The target is a bacterial protein containing a colicin E3-like ribonuclease domain, and the sequence shown may cover only that domain. Its binding site combines a short helical stretch, a hydrophobic strand surface and loops bearing both positive and negative charges. The binder is a nanobody, numbered sequentially along its chain rather than by an antibody scheme.

Target sequence: MAGKPIPHPSILDEFEKLGARDGVQRWRSHGGKRLYEWDALHGEVEVYDRRGNHLGALDPHTGDLIKTARKGRRIDV

Starting nanobody: QVQLVESGGGLVQAGGSLRLSCAASGRPFEHYNIAWFRQAPGKEREFVAAVTGRGGTEYADSVKGRFTISRDNAKNTVFLQMNSLKPEDTAVYYCAAMLPALDDLDPEEFPYWGQGTQVTVSS

Predicted starting complex, target first:
């Protein structure tokens, strides 16, 4: 897909890689509370809770929260 | 991979002080959340204090005002300064690390743990 590549290294290296969902790769936190997806348009890591509710966007290098949650934004879990 | 080694535990009289160290190796940990947990015999592991990669701090209510967490990124080391120690602070103290820096203090979310250092506070 066109867009910004996942940087190497990135915080996604810390997480369990899940299978792609509709062509979008997904990752899961060590304890299973968080899900992550790469936003190739903005070069950011989108973070969701285990129910699929959006929690914000993270810097792929540092893990710092750079955008807050967008209400109503969800992924299917 | 990140490896964590705690040091600085020991025996101290009530009212005394100790400083624990958590040295990280493997990858620079400056962006990791580093937390201290403790576990007394027969009890569940409990959160003590955390410092985020951005320098924010959190403390358990039972230690606020007595313990101070800090980090030295040049040394990849986090410190827990423990003042006014009480017998109730007796426990094995564990250092743990995770990314990213969300406010998740659940020990199940921390992939990296040290082996622990014993702190014993005598009356």
């Amino acid at each position: 897909m066109a867009g910004k590549p996942i940087p190497h290294p990135s915080i996604l290296d810390e997480f369990e890689k899940l299978g792609a969902r509709d062509g979008v790769q997904r990752w899961r936190s060590h304890g299973g509370k968080r899900l992550y997806e790469w936003d190739a348009l903005h070069g950011e890591v989108e973070v969701y809770d285990r129910r699929g509710n959006h929690l914000g966007a993270l810097d792929p290098h540092t893990g710092d929260l750079i955008k807050t949650a967008r209400k109503g934004r969800r992924i299917d879990v | 991979q990140v490896q964590l080694v705690e040091s600085g535990g020991g025996l101290v009289q009530a009212g005394g002080s100790l400083r624990l160290s958590c040295a990280a190796s493997g990858r620079p940990f400056e962006h990791y959340n580093i937390a201290w947990f403790r576990q007394a015999p027969g009890k569940e592991r409990e959160f003590v204090a955390a410092v985020t990669g951005r320098g924010g701090t959190e403390y358990a209510d039972s230690v606020k005002g007595r313990f101070t967490i800090s980090r030295d990124n040049a040394k990849n080391t986090v410190f827990l300064q423990m003042n006014s120690l009480k017998p109730e602070d007796t426990a094995v103290y564990y250092c743990a690390a995770m990314l990213p820096a969300l406010d998740d203090l659940d020990p199940e979310e921390f992939p990296y743990w040290g082996q622990g250092t014993q702190v014993t506070v005598s009356s």

All structures here are predicted, and every verdict on binding comes from scoring those models, not from measurement.

In the starting model, the nanobody's CDR1 reaches target E14 and T62, and CDR2 reaches target D64. CDR3 stretches from the helix, across the strands, to the target loop running from S29 to R34. All mutations are in the nanobody. Each candidate is built on and compared with the running best, initially the starting design.

## Candidate 1

P100V/E109L is far inferior by the score. In the starting CDR3, P100 rests against target F15, Y36, L58 and G63, while E109 hydrogen-bonds to target S29 and the backbone of G31, G32 and K33. Leucine cannot accept those bonds, and valine lacks proline's backbone constraint. The candidate has no reliable pose, so either explanation is an inference.

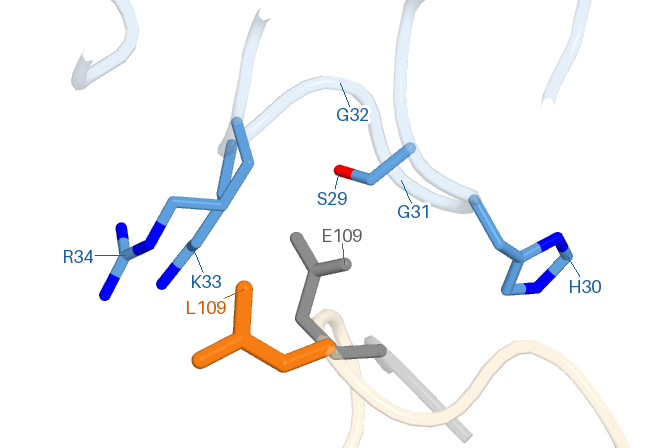
E109L beside target S29 through R34, with the old side chain gray, the new one orange and target residues blue. The close-ups each come from a single predicted structure, whose polar contacts are dashed; the description keeps to bonds found in a majority of the models.

## Candidate 2

H31Q/P111N brings a predicted loss. H31 in CDR1 lies against target T62, and P111 in CDR3 against target H30. Both rings give way to flexible polar amides, which may pack less well, although the model is too uncertain to show it.

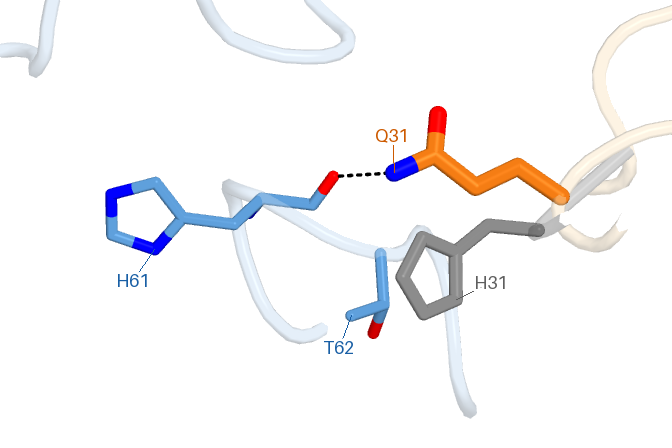
H31Q with target H61 and T62.

## Candidate 3

R54G/P111Y is predicted to be damaging. Glycine removes the salt bridge from CDR2 to target D64, and tyrosine puts a much larger ring where proline meets target H30. Lost charge and crowding are both plausible causes, with no dependable pose to separate them.

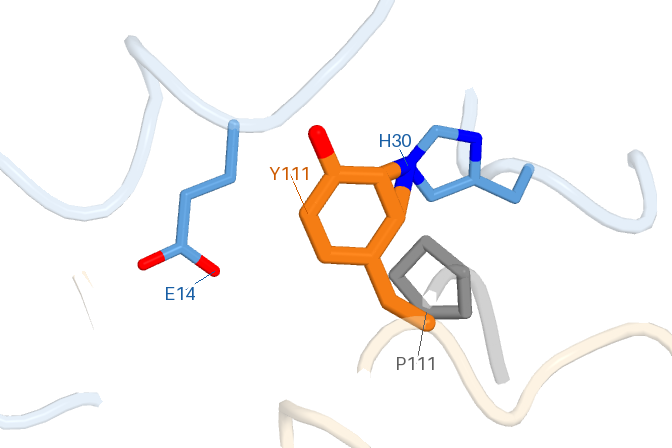
P111Y with target E14 and H30.

## Candidate 4

E109R/Y112N produces a large predicted loss, and its placement on the target is uncertain. Arginine brings positive charge toward target K33 and cannot accept hydrogen bonds from the loop backbone. Asparagine may also be too short to reach target E14, which Y112 both packs against and hydrogen-bonds to.

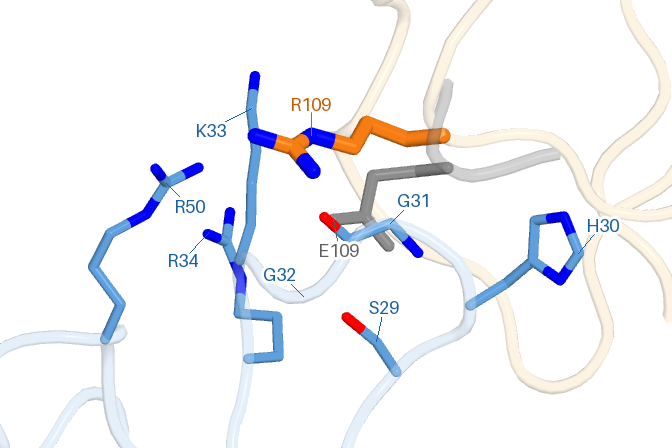
E109R laid onto the earlier design's pose, with target S29 through R34 and R50.

## Candidate 5

By the score, L102D/E109Q is far inferior. Aspartate replaces a CDR3 leucine that packs against target R34, while glutamine keeps the shape of E109 without its charge. No trustworthy pose emerges. All the replacements of E109 are consistent with a need for its carboxylate, but each comes with a second mutation.

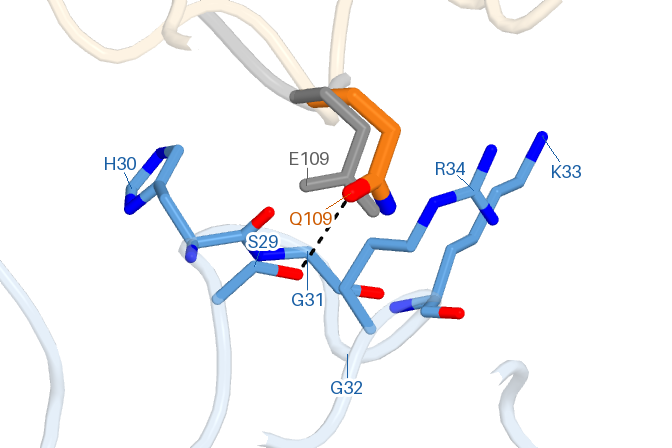
E109Q with target S29 through R34.

## Candidate 6

R27D/H31Y is predicted to be severely damaging. R27 in CDR1 forms a salt bridge with target E14, so aspartate probably turns attraction into repulsion. Tyrosine also adds bulk beside target T62. The prediction does not settle on a binding arrangement, leaving both readings tentative.

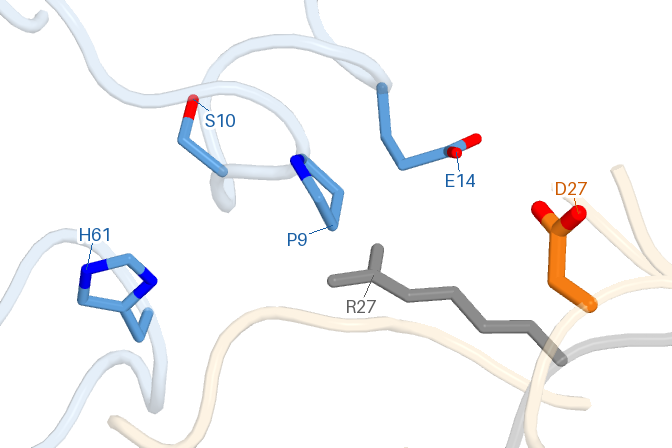
R27D with target P9, S10, E14 and H61.

## Candidate 7

R27S/P100Y/D106I gives a large predicted loss, again without a credible pose. It removes the salt bridges from R27 to target E14 and from D106 to target K33. It also places tyrosine where the compact P100 fits among target F15, Y36 and L58. Any of these could contribute, and the starting design remains the running best.

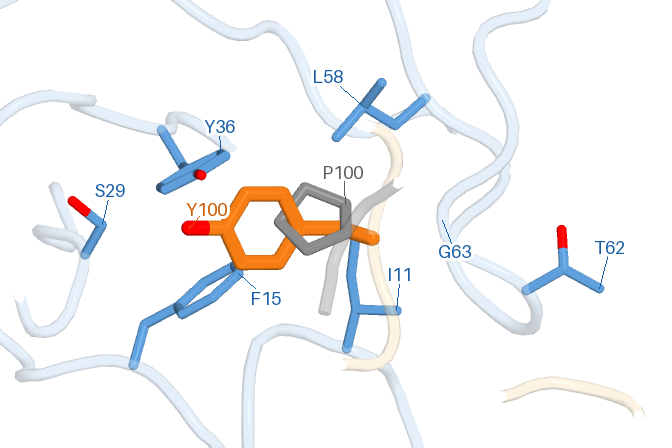
P100Y with nearby target residues, including F15, Y36, L58 and G63.

## Candidate 8

G53R/L99V/L102F is superior by the score and becomes the running best. G53 in CDR2 has no lasting contact, whereas arginine packs against target T62 and forms a salt bridge with D64. F102 keeps leucine's contact with target R34 and extends to L55 and L65, suggesting that the aromatic ring covers more of the hydrophobic strand surface.

At position 99, valine touches target E14 and F15 where leucine touches I11 and E14. Nanobody A101 also gains contact with target F15, while H31 slips away from T62. The gain belongs to the mutations as a set.

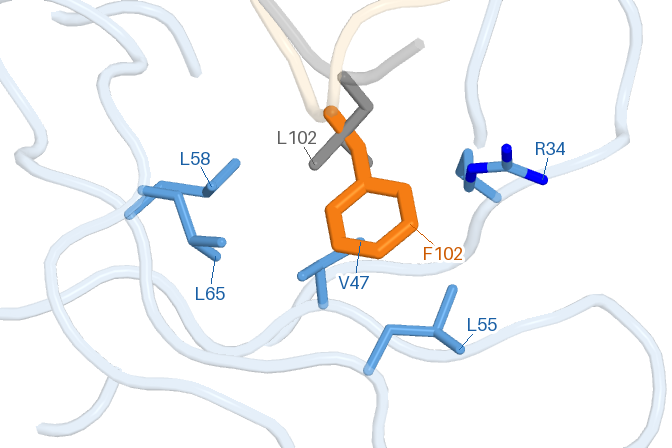
L102F with target R34, V47, L55, L58 and L65.

## Candidate 9

H31I/P111A yields a predicted gain and is carried forward. H31 now only grazes target H61, and isoleucine restores packing against T62. Alanine keeps proline's contact with target H30, perhaps while giving CDR3 more freedom to settle.

Neighboring contacts shift too. Nanobody R53 trades packing on target T62 for a hydrogen bond to the G63 backbone, A101 moves from target F15 and Y36 to R34, and D104 adds packing against target K33. The benefit may lie in this wider adjustment.

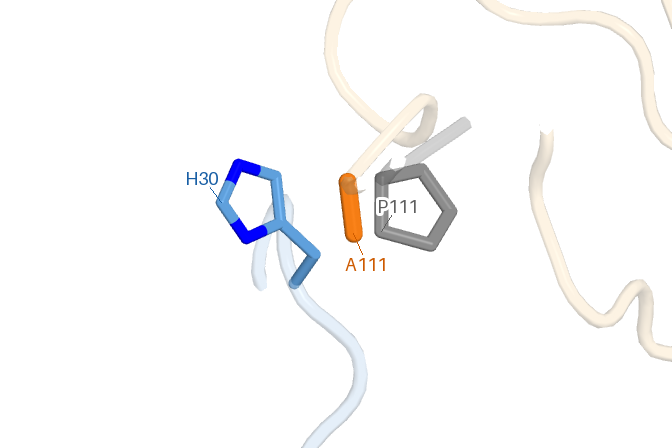
P111A with target H30.

## Candidate 10

With F102L/D106A, the predicted loss is large. Leucine still reaches target L55 and L65 but loses R34. Alanine scarcely touches target K33, where D106 provides both packing and a salt bridge. A new contact between nanobody A101 and target Y36 evidently does not compensate for the weakened hold on these basic residues.

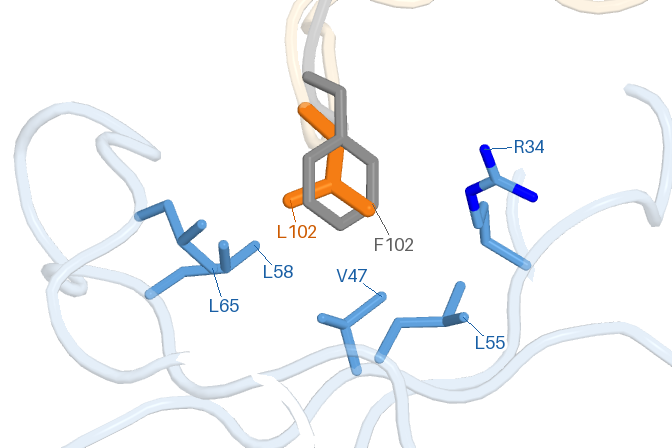
F102L with target R34, V47, L55, L58 and L65.

## Candidate 11

D104T/D106L/Y112L ranks far inferior by the score and cannot be placed reliably. In the running best, D104 forms salt bridges with target K33 and R34, and D106 with K33. Neutral replacements cannot supply that attraction, and leucine at 112 cannot hydrogen-bond to target E14. The combination probably weakens separate anchors at once.

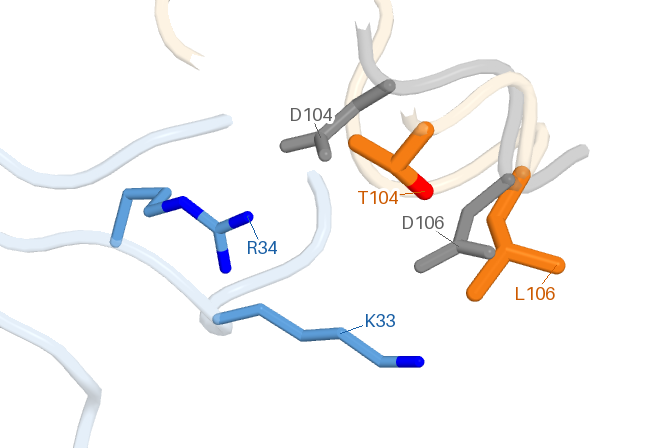
D104T and D106L with target K33 and R34.

## Candidate 12

R27N/E30S is predicted to be advantageous, making it the new running best. R27 gives up salt bridges with target D13 and E14 for an asparagine hydrogen bond to E14, and nanobody Q1 gains a backbone hydrogen bond to the same residue. Position 30 has no persistent contact before or after.

The contacts do not clearly explain the gain. Removing a negative charge near the acidic helix may help, and position 27 apparently does not need a positive one.

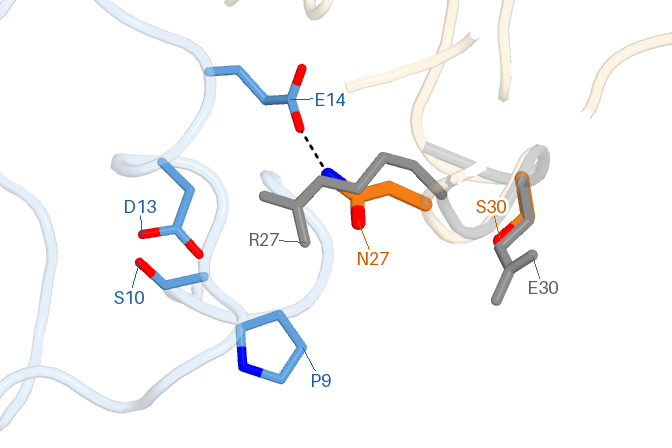
R27N and E30S with target P9, S10, D13 and E14.

## Candidate 13

A large predicted loss follows D104L/A111S/Y112L. Leucines replace the aspartate that pairs with target K33 and R34 and the tyrosine that bonds to target E14, while serine adds a hydroxyl beside target H30. The pose is unresolved, but the result suggests that retaining D106 is not enough to offset these changes.

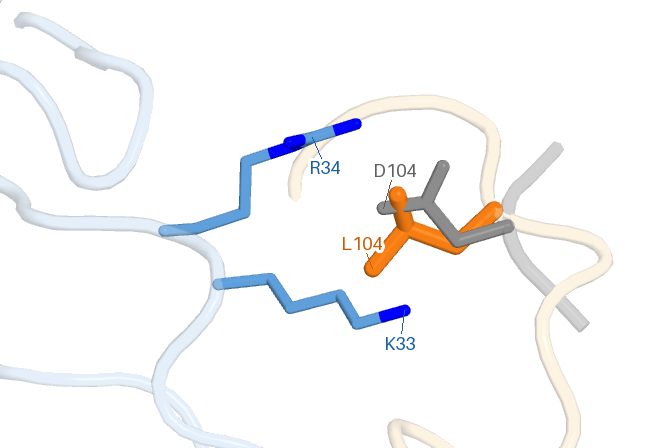
D104L with target K33 and R34.

## Candidate 14

R54K/Y112H is superior by the score and takes over as the running best. By this stage R54 has no stable target contact, whereas lysine forms a salt bridge with target D64. Histidine preserves tyrosine's hydrogen bond to target E14, although the bond from nanobody Q1 disappears.

The recovered salt bridge is a plausible source of the gain. Position 112 seems to accommodate either ring, perhaps because both offer a hydrogen-bond donor with enough reach.

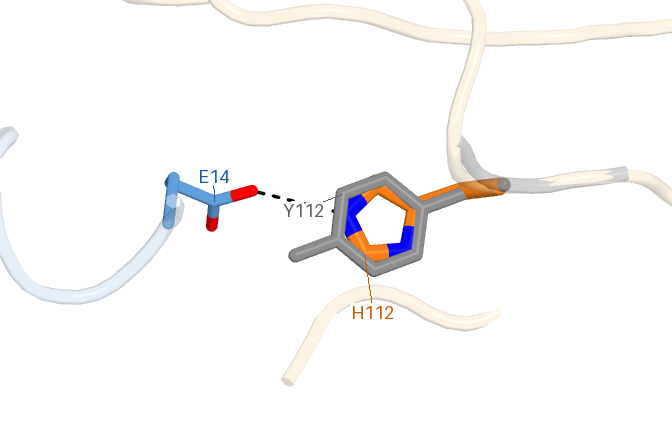
Y112H with target E14.

## Candidate 15

R53M/A111P is predicted to be strongly damaging. Methionine packs against target T62 but gives up arginine's salt bridge with D64 and its hydrogen bonds to the T62 and G63 backbone. Proline touches target H30, as alanine does.

Elsewhere, nanobody N27 loses its bond to target E14, D104 stops packing against target K33, and A101 shifts from target R34 to F15. The missing arginine network is the most visible explanation, though proline may also alter how CDR3 sits.

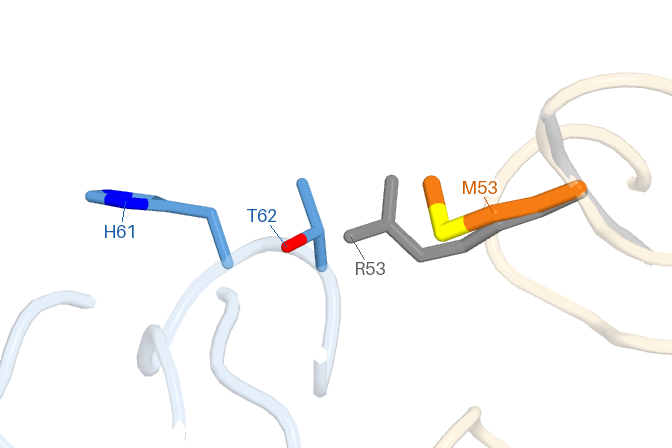
R53M with target H61 and T62, the old binder laid onto the new pose.

## Candidate 16

V99T/E108H proves far inferior by the score. Threonine touches the same target residues as valine, I11, E14 and F15, and position 108 only brushes target H30 and G31 in either form. The contacts therefore leave the loss unexplained. Burying a hydroxyl against a largely nonpolar patch could be costly, as could removing negative charge near the basic loop.

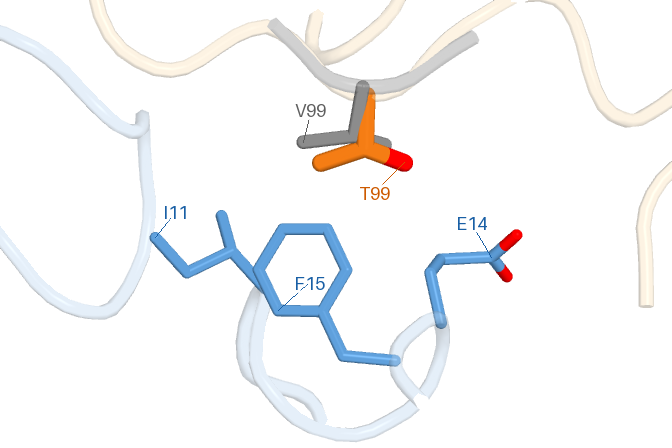
V99T with target I11, E14 and F15.

## Candidate 17

Y32K/A101Q carries a large predicted loss. Y32 in CDR1 packs against and hydrogen-bonds to target E14, whereas lysine pairs with target D64 instead. Glutamine at 101 exchanges alanine's packing on target R34 for a hydrogen bond to Y36.

Nanobody F29 gains contacts with target P9, S10 and I11, but N27 loses its bond to E14 and R53 its bonds to the target backbone. The new interactions seem to come at the expense of a better-fitting network.

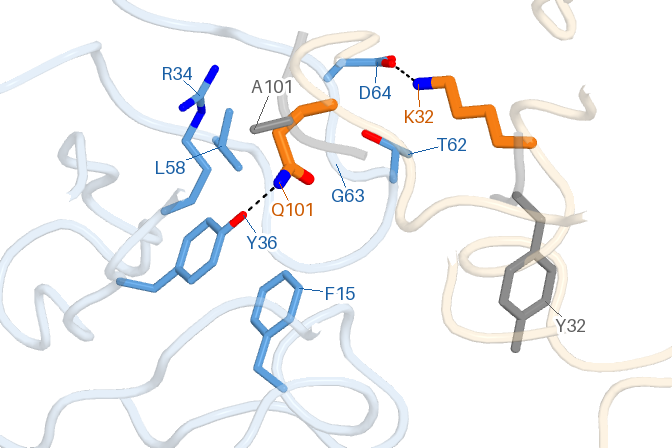
A101Q and Y32K with nearby target residues, including R34, Y36 and D64.

## Candidate 18

D104G/D106E is predicted to be highly damaging and gives no convincing pose. Glycine removes the carboxylate that bridges target K33 and R34, and it may loosen CDR3. Glutamate keeps the charge of D106 on a longer side chain. An acid at 106 thus appears insufficient here, though the pair cannot show whether glutamate alone would be tolerated.

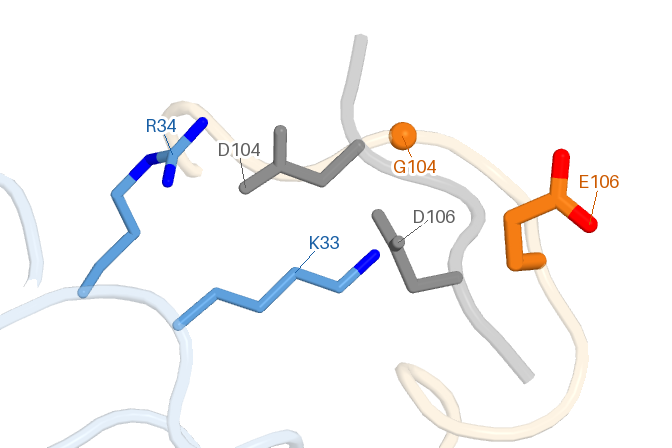
D104G and D106E with target K33 and R34.

## Candidate 19

For V99F/D106W, the score is far inferior. Phenylalanine keeps valine's contacts with target I11, E14 and F15 and adds G63. Tryptophan packs against target K33 and R34 but cannot form aspartate's salt bridge.

Nanobody E108 now pairs with target K33, yet D104 loses both its packing and its salt bridge there, and F102 loses contact with target V47. The bulky rings probably add surface while displacing better-matched neighbors.

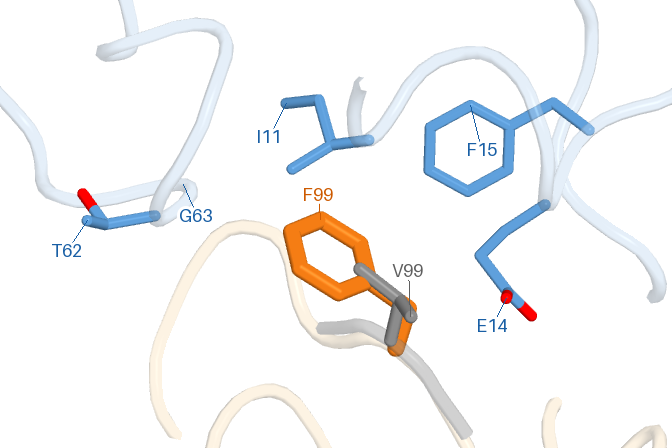
V99F with target I11, E14, F15, T62 and G63.

## The resulting design

The overall best is candidate 14, which carries R27N/E30S/H31I/G53R/R54K/L99V/L102F/P111A/Y112H. It is far superior to the start by the score, and its interface is predicted with confidence.

Final nanobody: QVQLVESGGGLVQAGGSLRLSCAASGNPFSIYNIAWFRQAPGKEREFVAAVTRKGGTEYADSVKGRFTISRDNAKNTVFLQMNSLKPEDTAVYYCAAMVPAFDDLDPEEFAHWGQGTQVTVSS

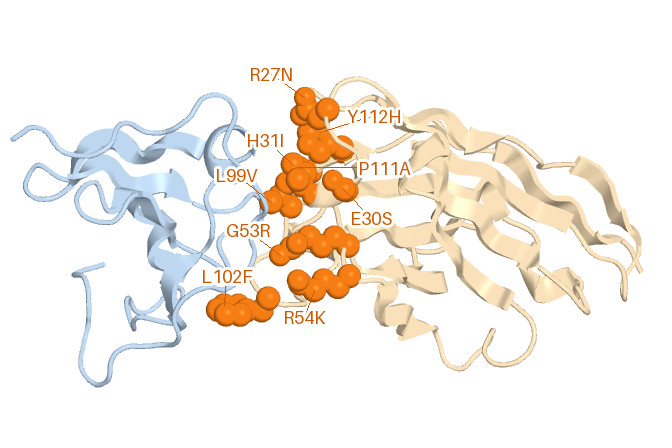
The final complex, with the target pale blue, the nanobody pale orange and side chains that differ from the start shown as orange spheres.

## What the target asks of a binder

The predictions favor matching each patch of the site with its own chemistry, although mutations always come in groups and individual roles remain inferred. The target's basic loop calls for acids in CDR3: D104 and D106 against K33 and R34, and E109 to accept hydrogen bonds from S29 and the loop backbone. Target D64 suits positive side chains in CDR2, with R53 also bonding to the nearby backbone and K54 adding a salt bridge. Target E14 is well served by the hydrogen-bond donors N27, Y32 and H112.

Between these polar anchors, the models favor nonpolar side chains of suitable size: V99 against target I11 and F15, F102 across target R34, V47, L55 and L65, and small alanines at 101 and 111. Proline is best retained at 100. The predictions argue against removing the acids at 104, 106 and 109, losing the donors that face target E14, or placing an acid at 27. They also disfavor extra bulk or new polar contacts that displace the existing salt bridges and backbone hydrogen bonds.